Designing a minibinder against a Por secretion system sorting domain protein

The surface covered by this binder consisted mostly of β-strands, with hydrophobic side chains lying next to a more polar patch and with one strand open to backbone pairing. It belonged to a Por secretion system C-terminal sorting domain-containing protein from a Cyclobacteriaceae bacterium, and the sequence used may represent a single domain.

Target sequence: MKLTLITVLLSISVQIFANSPTTMAIVSNETSGIYKVVYQGQETGKVKMTILNNRQQVVFTEVIAQVSAFIRPYNFSGMEAGEYTIVLEDKTGKQVEKISYRKNVVVSTIHVAKLAHEDGKYILSATNNGTENILINIYDAKENIVYSKHEKVSGNFALIYNLKNVMSHSIRFEIVSDTGKVTSIVY

Starting binder, 67 residues: SELEKRVRKELRAFFRRVKEEAEEMDDNEIGLRVTMPVLEEDAEVMQRLAEKEFRRAFGLGDDDDDE

Structure prediction before any mutation:
Amino acid sequence: MKLTLITVLLSISVQIFANSPTTMAIVSNETSGIYKVVYQGQETGKVKMTILNNRQQVVFTEVIAQVSAFIRPYNFSGMEAGEYTIVLEDKTGKQVEKISYRKNVVVSTIHVAKLAHEDGKYILSATNNGTENILINIYDAKENIVYSKHEKVSGNFALIYNLKNVMSHSIRFEIVSDTGKVTSIVY
Amino acid sequence: SELEKRVRKELRAFFRRVKEEAEEMDDNEIGLRVTMPVLEEDAEVMQRLAEKEFRRAFGLGDDDDDE
């Protein structure tokens, strides 16, 4: 029964050869413009890398010869922020991953103003290119806390504070980011 | 550029809305949040222009190029 044995061996061989599928993963530090492409293939050969912008235009292409695995950094600094598509093609097919490149400034600049002729009202505003949790503390002149709240912020936002019932000659805003950065502003 | 002009216009509209909400705020309200979604592709320009437009809206800076 030679054909039966060959059929069984082919089934076993296919399972053994196919138990390590081709993979691609993207590893990034969200605060940098560097995205590492981690590739693990099934065999040594050519790999073609293509990076497309959100208009499906090729912005980078590379052919890497004689590889079975790699980790390669790709620097997006100086490119437009937006969605990019990373296409990796080897002998077994294509792998596609999408990334969202931002010039990451996690609530980097907070602007505060006291409203003219609006007794005790203050505007706090920032533009955040990601989602962040911040802690807002407001202190009177004696450093008593008069307001404290966690805010989940993203996009362009403003916080309006009505502190007219706070009987103090001075107000201090303290903004604590989830990275531990503290911004302090006194009025 | 056309992107910068559009973003400035959006920021000015946003801060105008913030002023209106602040003026209409109930005397018993302590805090109010006003938000504007930001398209991912606009975020860098929005961040770059936000300080100038904030200062213009709330009387903290000199007039500059006004489109």

The binder had two helices with a strand between them. Its Leu32, Val34 and Met36 formed backbone hydrogen bonds with target Ile160, Ala158 and Asn156, respectively. The first helix covered target Ile123, Ala158 and Ile160, while the second lay across His111, Ala113, Ser125 and Thr127. All structures and outcomes described here were computed, and none was tested experimentally. Each variant carried one replacement and was compared with the current lead, initially the starting design.

1. Binder glutamine 47, in the second helix, was changed to alanine. The glutamine had rested against target Thr127 and hydrogen-bonded to its backbone. The variant outperformed the starting design in silico and became the current lead. Ala47 kept the packing without the hydrogen bond, and binder Ala43 gained contact with target Val106. A smaller side chain may have let the helix settle more comfortably.

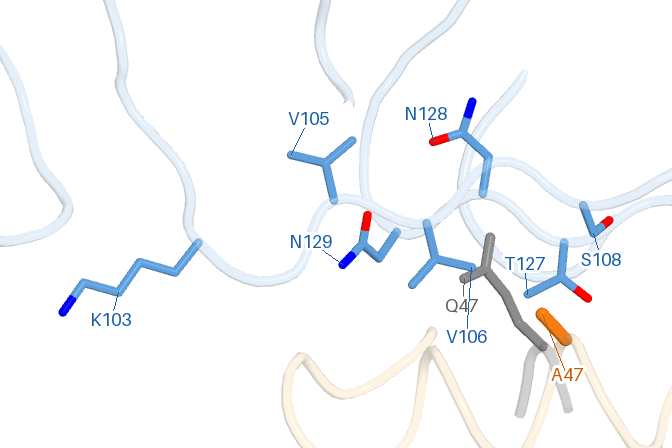
Glutamine 47 (gray) to alanine (orange), with target residues in blue, including Val106, Ser108 and Thr127. The close-ups each come from a single predicted structure, whose polar contacts are dashed; the description keeps to bonds found in a majority of the models.

2. In the first helix, binder phenylalanine 15, which only grazed target Ser125, was changed to isoleucine. Predicted binding was far weaker, and the lead was kept. The variant could not be placed on the target with confidence. Since the ring had made so little direct contact, it may have been supporting the binder's own fold.

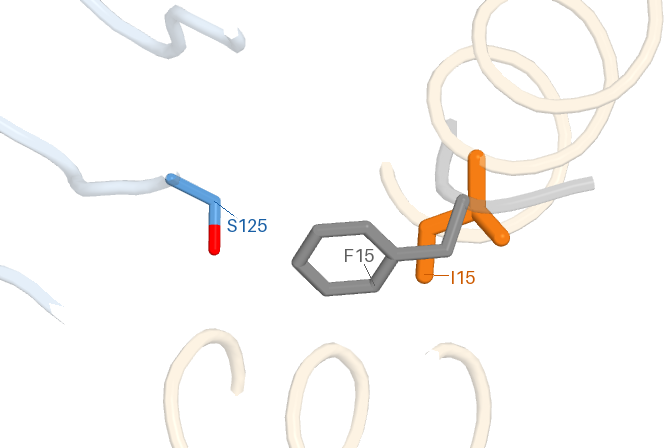
Phenylalanine 15 to isoleucine, with target Ser125.

3. Binder glutamate 40, in the second helix, was changed to phenylalanine. It had lain at the fringe of target Arg102, Lys103, Asn104 and Asn129. This variant underperformed in silico. The ring found no lasting partner, binder Phe14 and Val38 lost contact with target Asn156, and binder Glu29 lost a backbone hydrogen bond to target Asn162. The glutamate may have offered a useful attraction to the nearby positive charges.

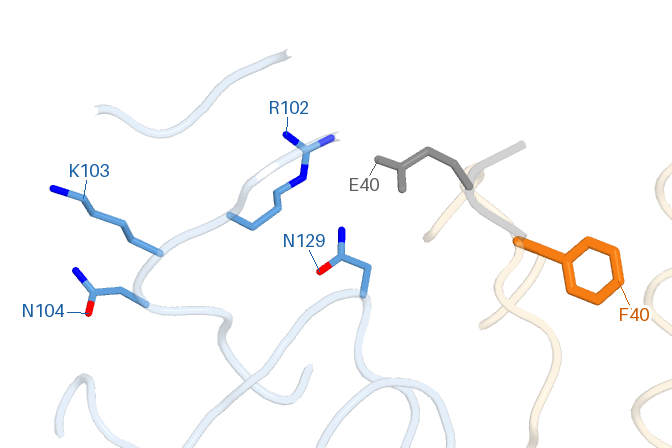
Glutamate 40 to phenylalanine, with target Arg102, Lys103, Asn104 and Asn129.

4. Binder leucine 60, a loop residue resting on target Ala113, was changed to tyrosine. Predicted binding was about the same, so the replacement was not adopted. The tyrosine made no consistent target contact; elsewhere, binder Glu23 met target Glu118 and binder Met46 left target Asn156. The leucine's contact was probably dispensable.

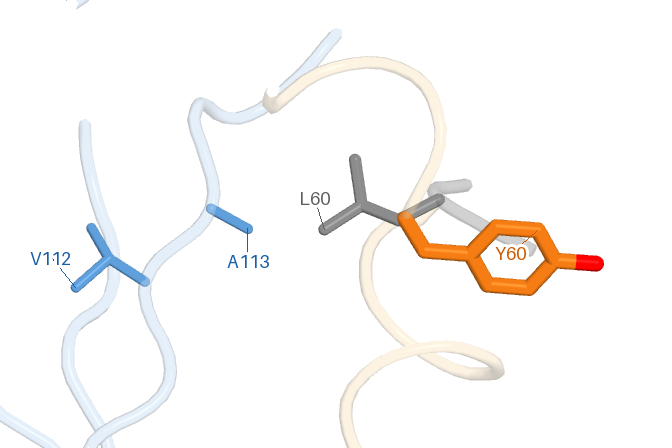
Leucine 60 to tyrosine, with target Val112 and Ala113.

5. Binder alanine 22, in the first helix, was changed to aspartate. The alanine had sat against target Ile160, with its backbone hydrogen-bonded to target Lys121. The variant underperformed by a wide margin in silico, and no reliable binding arrangement emerged. Pressing a carboxylate against isoleucine likely cost more than the nearby lysine could repay.

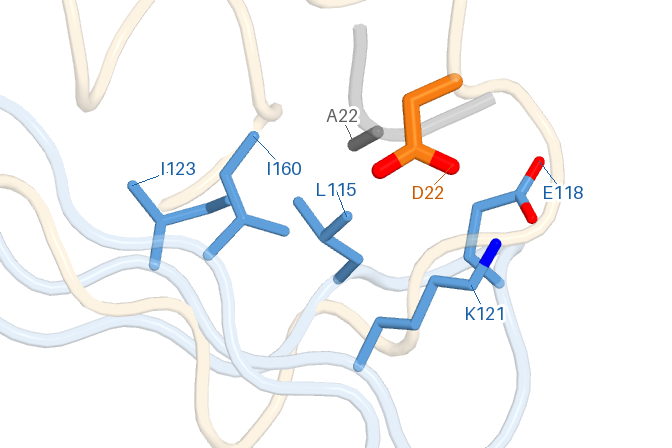
Alanine 22 to aspartate, with the variant laid onto the earlier design's pose beside target Glu118, Lys121, Ile123 and Ile160.

6. Binder glutamate 40, loosely neighboring target Arg102 and Lys103, was next changed to glycine. Predicted binding was weaker than for the current lead. Glycine had no stable target contact, and although binder Phe58 gained target Ala113, contacts with target Val106, Asn156 and Asn162 were lost elsewhere. Glycine can destabilize a helix, but loss of the negative charge would account for both replacements at this position.

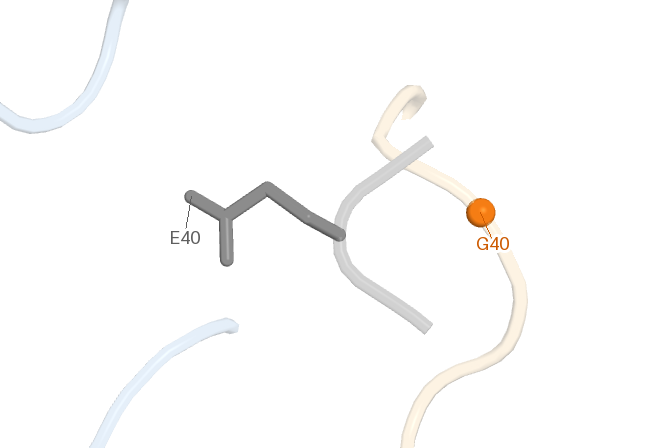
Glutamate 40 to glycine, with the old binder laid onto the new pose and no target residue close enough to draw.

7. In the binder's strand, valine 34, whose backbone paired with target Ala158, was changed to lysine. The variant underperformed in silico. The pairing survived, but other binder residues lost contacts with target Asn156 and Asn162. Valine's branched, nonpolar side chain suits a strand, and it may have steadied this segment better than a flexible, charged one.

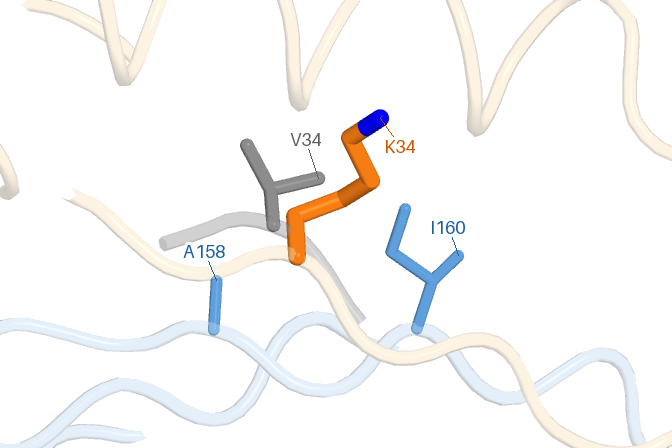
Valine 34 to lysine, with target Ala158 and Ile160.

8. Binder threonine 35, a strand residue lying against target Phe157, was changed to proline. Much weaker predicted binding followed. Proline only brushed target Asn156 and Phe157, and the surrounding contacts shifted, with gains at target Val107, Phe157 and Ile160 and losses at Gly155, Asn156 and Asn162. Proline restricts the backbone and lacks an amide hydrogen, so it probably distorted the paired strand.

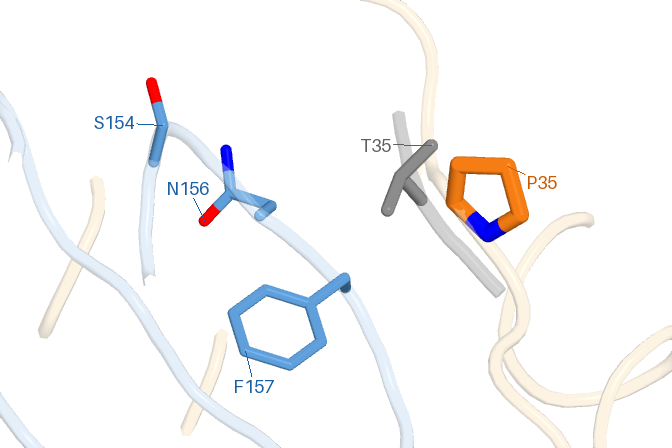
Threonine 35 to proline, with target Ser154, Asn156 and Phe157.

9. Binder valine 18, in the first helix, was changed to tyrosine. The valine had nestled among target Ile123, Ala158 and Ile160. Predicted binding was far weaker, and the binder's position on the target became uncertain. This hydrophobic patch likely had no room for a large ring with a polar tip.

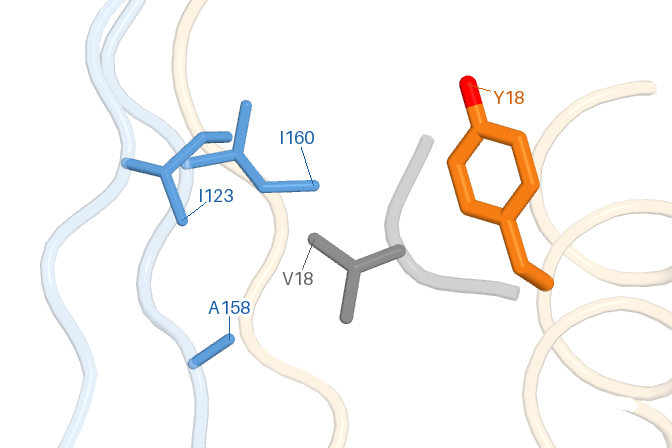
Valine 18 to tyrosine, with the variant laid onto the earlier design's pose beside target Ile123, Ala158 and Ile160.

10. In the second helix, binder alanine 50, which scarcely reached target His111 and Thr127, was changed to phenylalanine. The variant outperformed the current lead in silico, and Phe50 was carried forward with Ala47. The ring packed against target His111, Ser125, Ala126, Thr127 and Asn156, and binder Phe58 gained target Ala113. Filling vacant space apparently outweighed the contacts that binder Glu29, Ala43 and Met46 lost. Even polar residues can offer a ring a broad packing surface.

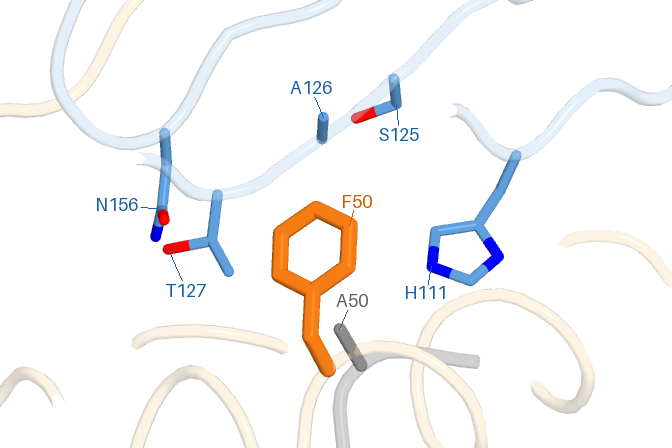
Alanine 50 to phenylalanine, with target His111, Ser125, Ala126, Thr127 and Asn156.

11. Next along the helix, binder glutamate 51, which leaned on target His111, was changed to alanine. Predicted binding weakened relative to the new lead. Alanine hardly reached the histidine, and binder Leu60 lost contact with target Ala113. The glutamate's length, and perhaps its charge, seemed useful here.

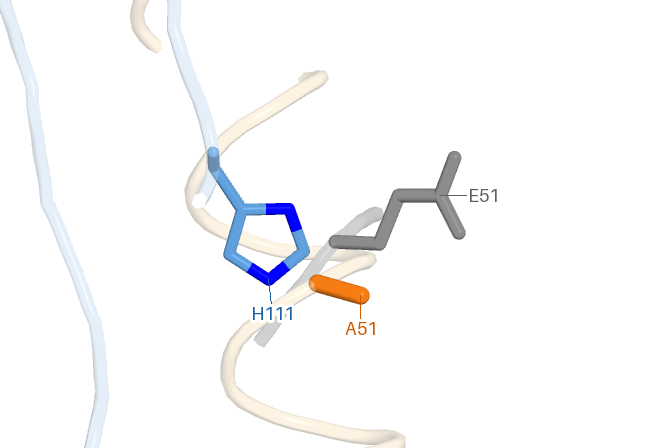
Glutamate 51 to alanine, with the old binder laid onto the new pose beside target His111.

12. Binder arginine 33, in the strand, was changed to isoleucine. The arginine had formed a salt bridge with target Glu151, hydrogen-bonded to the backbone of Lys152 and rested on Leu159. The variant roughly matched the current lead in silico and was not retained. Only the Leu159 contact remained. The polar interactions may have added little, or isoleucine's preference for strands may have offset their loss.

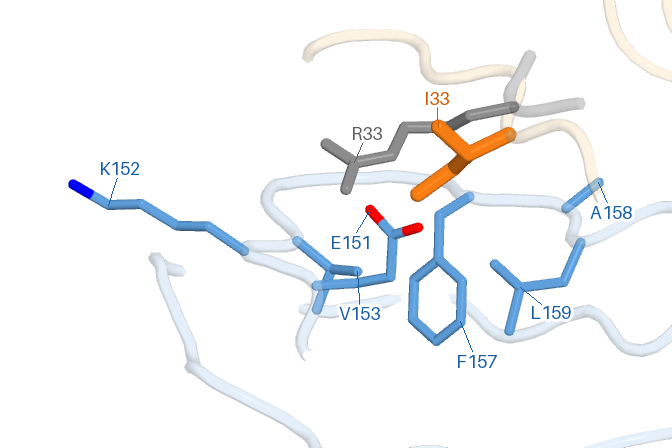
Arginine 33 to isoleucine, with target residues including Glu151, Lys152 and Leu159.

13. Binder phenylalanine 15, in marginal contact with target Ser125, was this time changed to threonine. The variant underperformed in silico. Threonine held no steady contact with the target, and binder Phe58 lost target Ala113. As with isoleucine, a smaller, β-branched side chain may have supported the binder's helices less well than the ring.

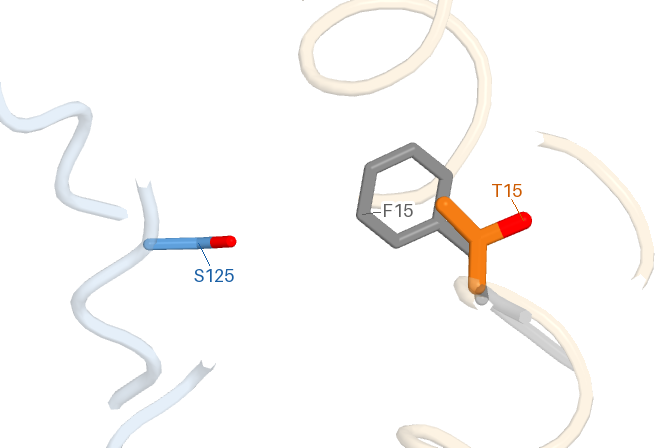
Phenylalanine 15 to threonine, with target Ser125.

14. Binder glutamate 29, a loop residue just touching target Asn162, was changed to phenylalanine. Predicted binding fell sharply. The new residue touched Asn162 just as lightly, and binder Phe14 lost contact with target Ala158. These small changes did not explain so large an effect.

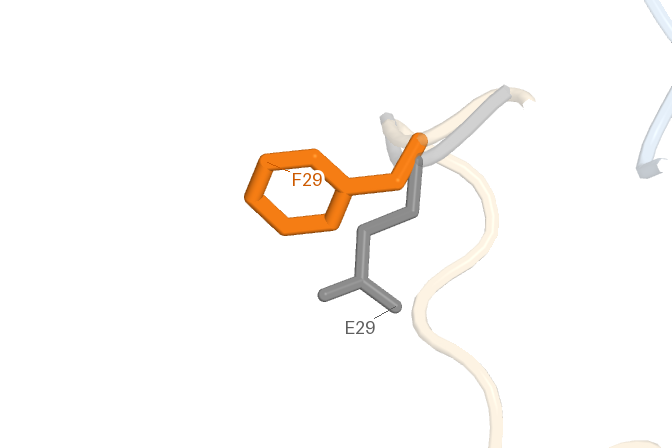
Glutamate 29 to phenylalanine, with no target residue close enough to draw.

15. In the loop after the strand, binder valine 38, which lay against target Gly155 and Asn156, was changed to arginine. The result was weaker predicted binding. Arginine hydrogen-bonded to target Thr127 and contacted Asn128, Asn129 and Gly155, but no longer Asn156. Binder Ala43, Met46 and Leu60 also lost contacts, suggesting that the long side chain disturbed the seating of the second helix.

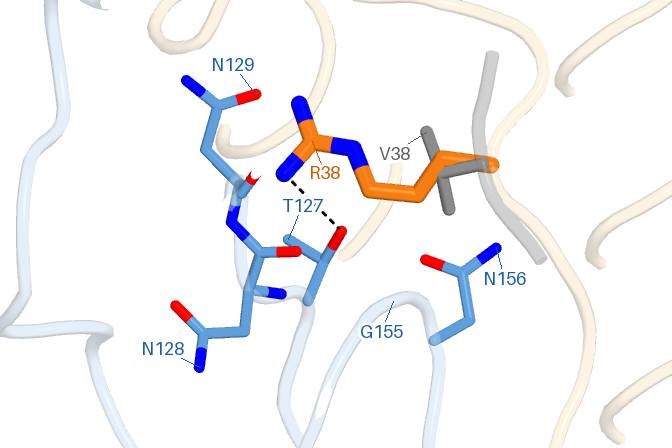
Valine 38 to arginine, with target Thr127, Asn128, Asn129, Gly155 and Asn156.

16. Binder leucine 11, a first-helix residue that skimmed target Asn156, was changed to serine. The variant greatly underperformed in silico. Serine made no persistent target contact, and the interface rearranged: binder Phe15, Glu51 and Phe54 gained interactions while Phe14, Val38 and Phe50 lost some. The leucine probably helped pack the binder's core, a role that a small polar residue fills poorly.

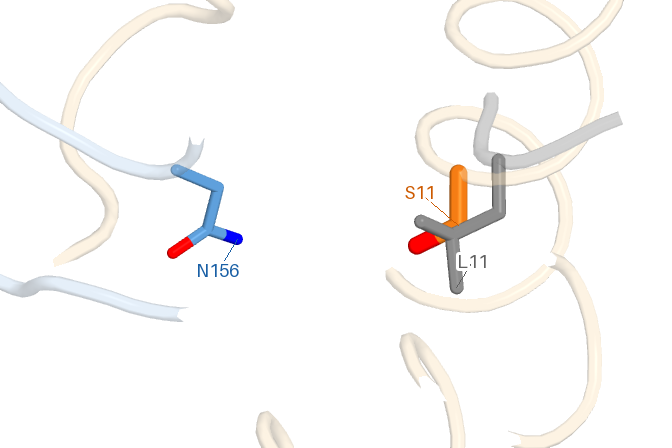
Leucine 11 to serine, with target Asn156.

17. Binder methionine 36, in the strand, was changed to glutamine. The methionine had packed against target Asn156 and paired with it through the backbone. Predicted binding was stronger, and this variant became the current lead. Glutamine preserved the pairing and added a hydrogen bond to Asn156, while binder Ala43 regained target Val106. An amide, able to donate and accept hydrogen bonds, likely suited the asparagine better than a nonpolar side chain did.

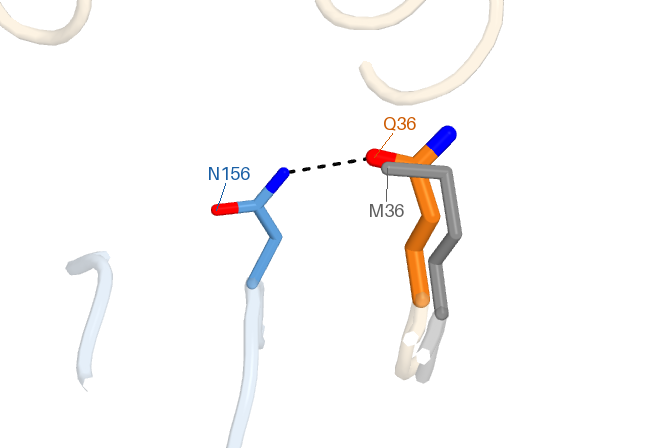
Methionine 36 to glutamine, with target Asn156.

18. Binder threonine 35, by now only lightly touching target Asn156 and Phe157, was changed to glutamine. Predicted binding was essentially unchanged, and threonine was kept. Glutamine lay against Phe157 and hydrogen-bonded to the backbone of target Ser154. Together with the proline variant, this suggested that backbone shape mattered more here than added side-chain contacts.

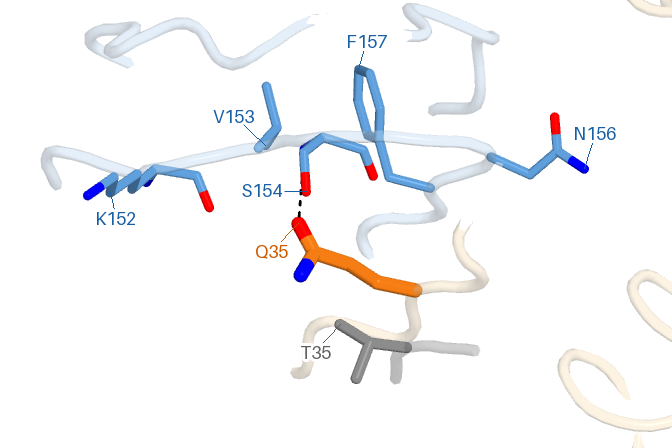
Threonine 35 to glutamine, with target residues including Ser154, Asn156 and Phe157.

The best design overall was variant 17, which combined glutamine 47 to alanine, alanine 50 to phenylalanine and methionine 36 to glutamine. It far outperformed the starting design in silico, and its interface was predicted with confidence.

Final binder: SELEKRVRKELRAFFRRVKEEAEEMDDNEIGLRVTQPVLEEDAEVMARLFEKEFRRAFGLGDDDDDE

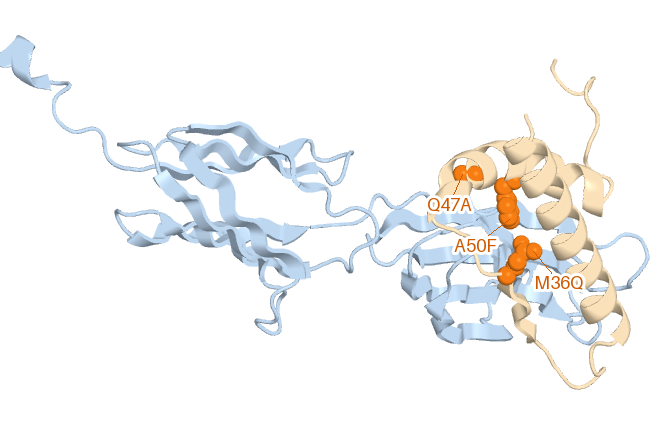
The final complex, with the target pale blue, the binder pale orange and the side chains that differ from the start as orange spheres.

Against this target, the predictions favored an undistorted binder strand paired with target Asn156, Ala158 and Ile160, with valine at binder position 34 and a hydrogen-bonding amide at 36. In the first helix, they favored compact nonpolar residues at 18 and 22, over target Ile160. In the second, they favored a small residue at 47, an aromatic ring at 50 between target His111 and Thr127, and glutamate over alanine at 51. Binder Phe14, Phe54 and Phe58 also carried the modelled interface, although none was varied.

The predictions also favored keeping binder Leu11, Phe15, Glu29 and Glu40 despite their scant target contact, whereas positions 33, 35 and 60 each tolerated a replacement without benefit. They disfavored proline at 35, a bulky ring at 18, a negative charge at 22 and long, positively charged side chains at 34 or 38.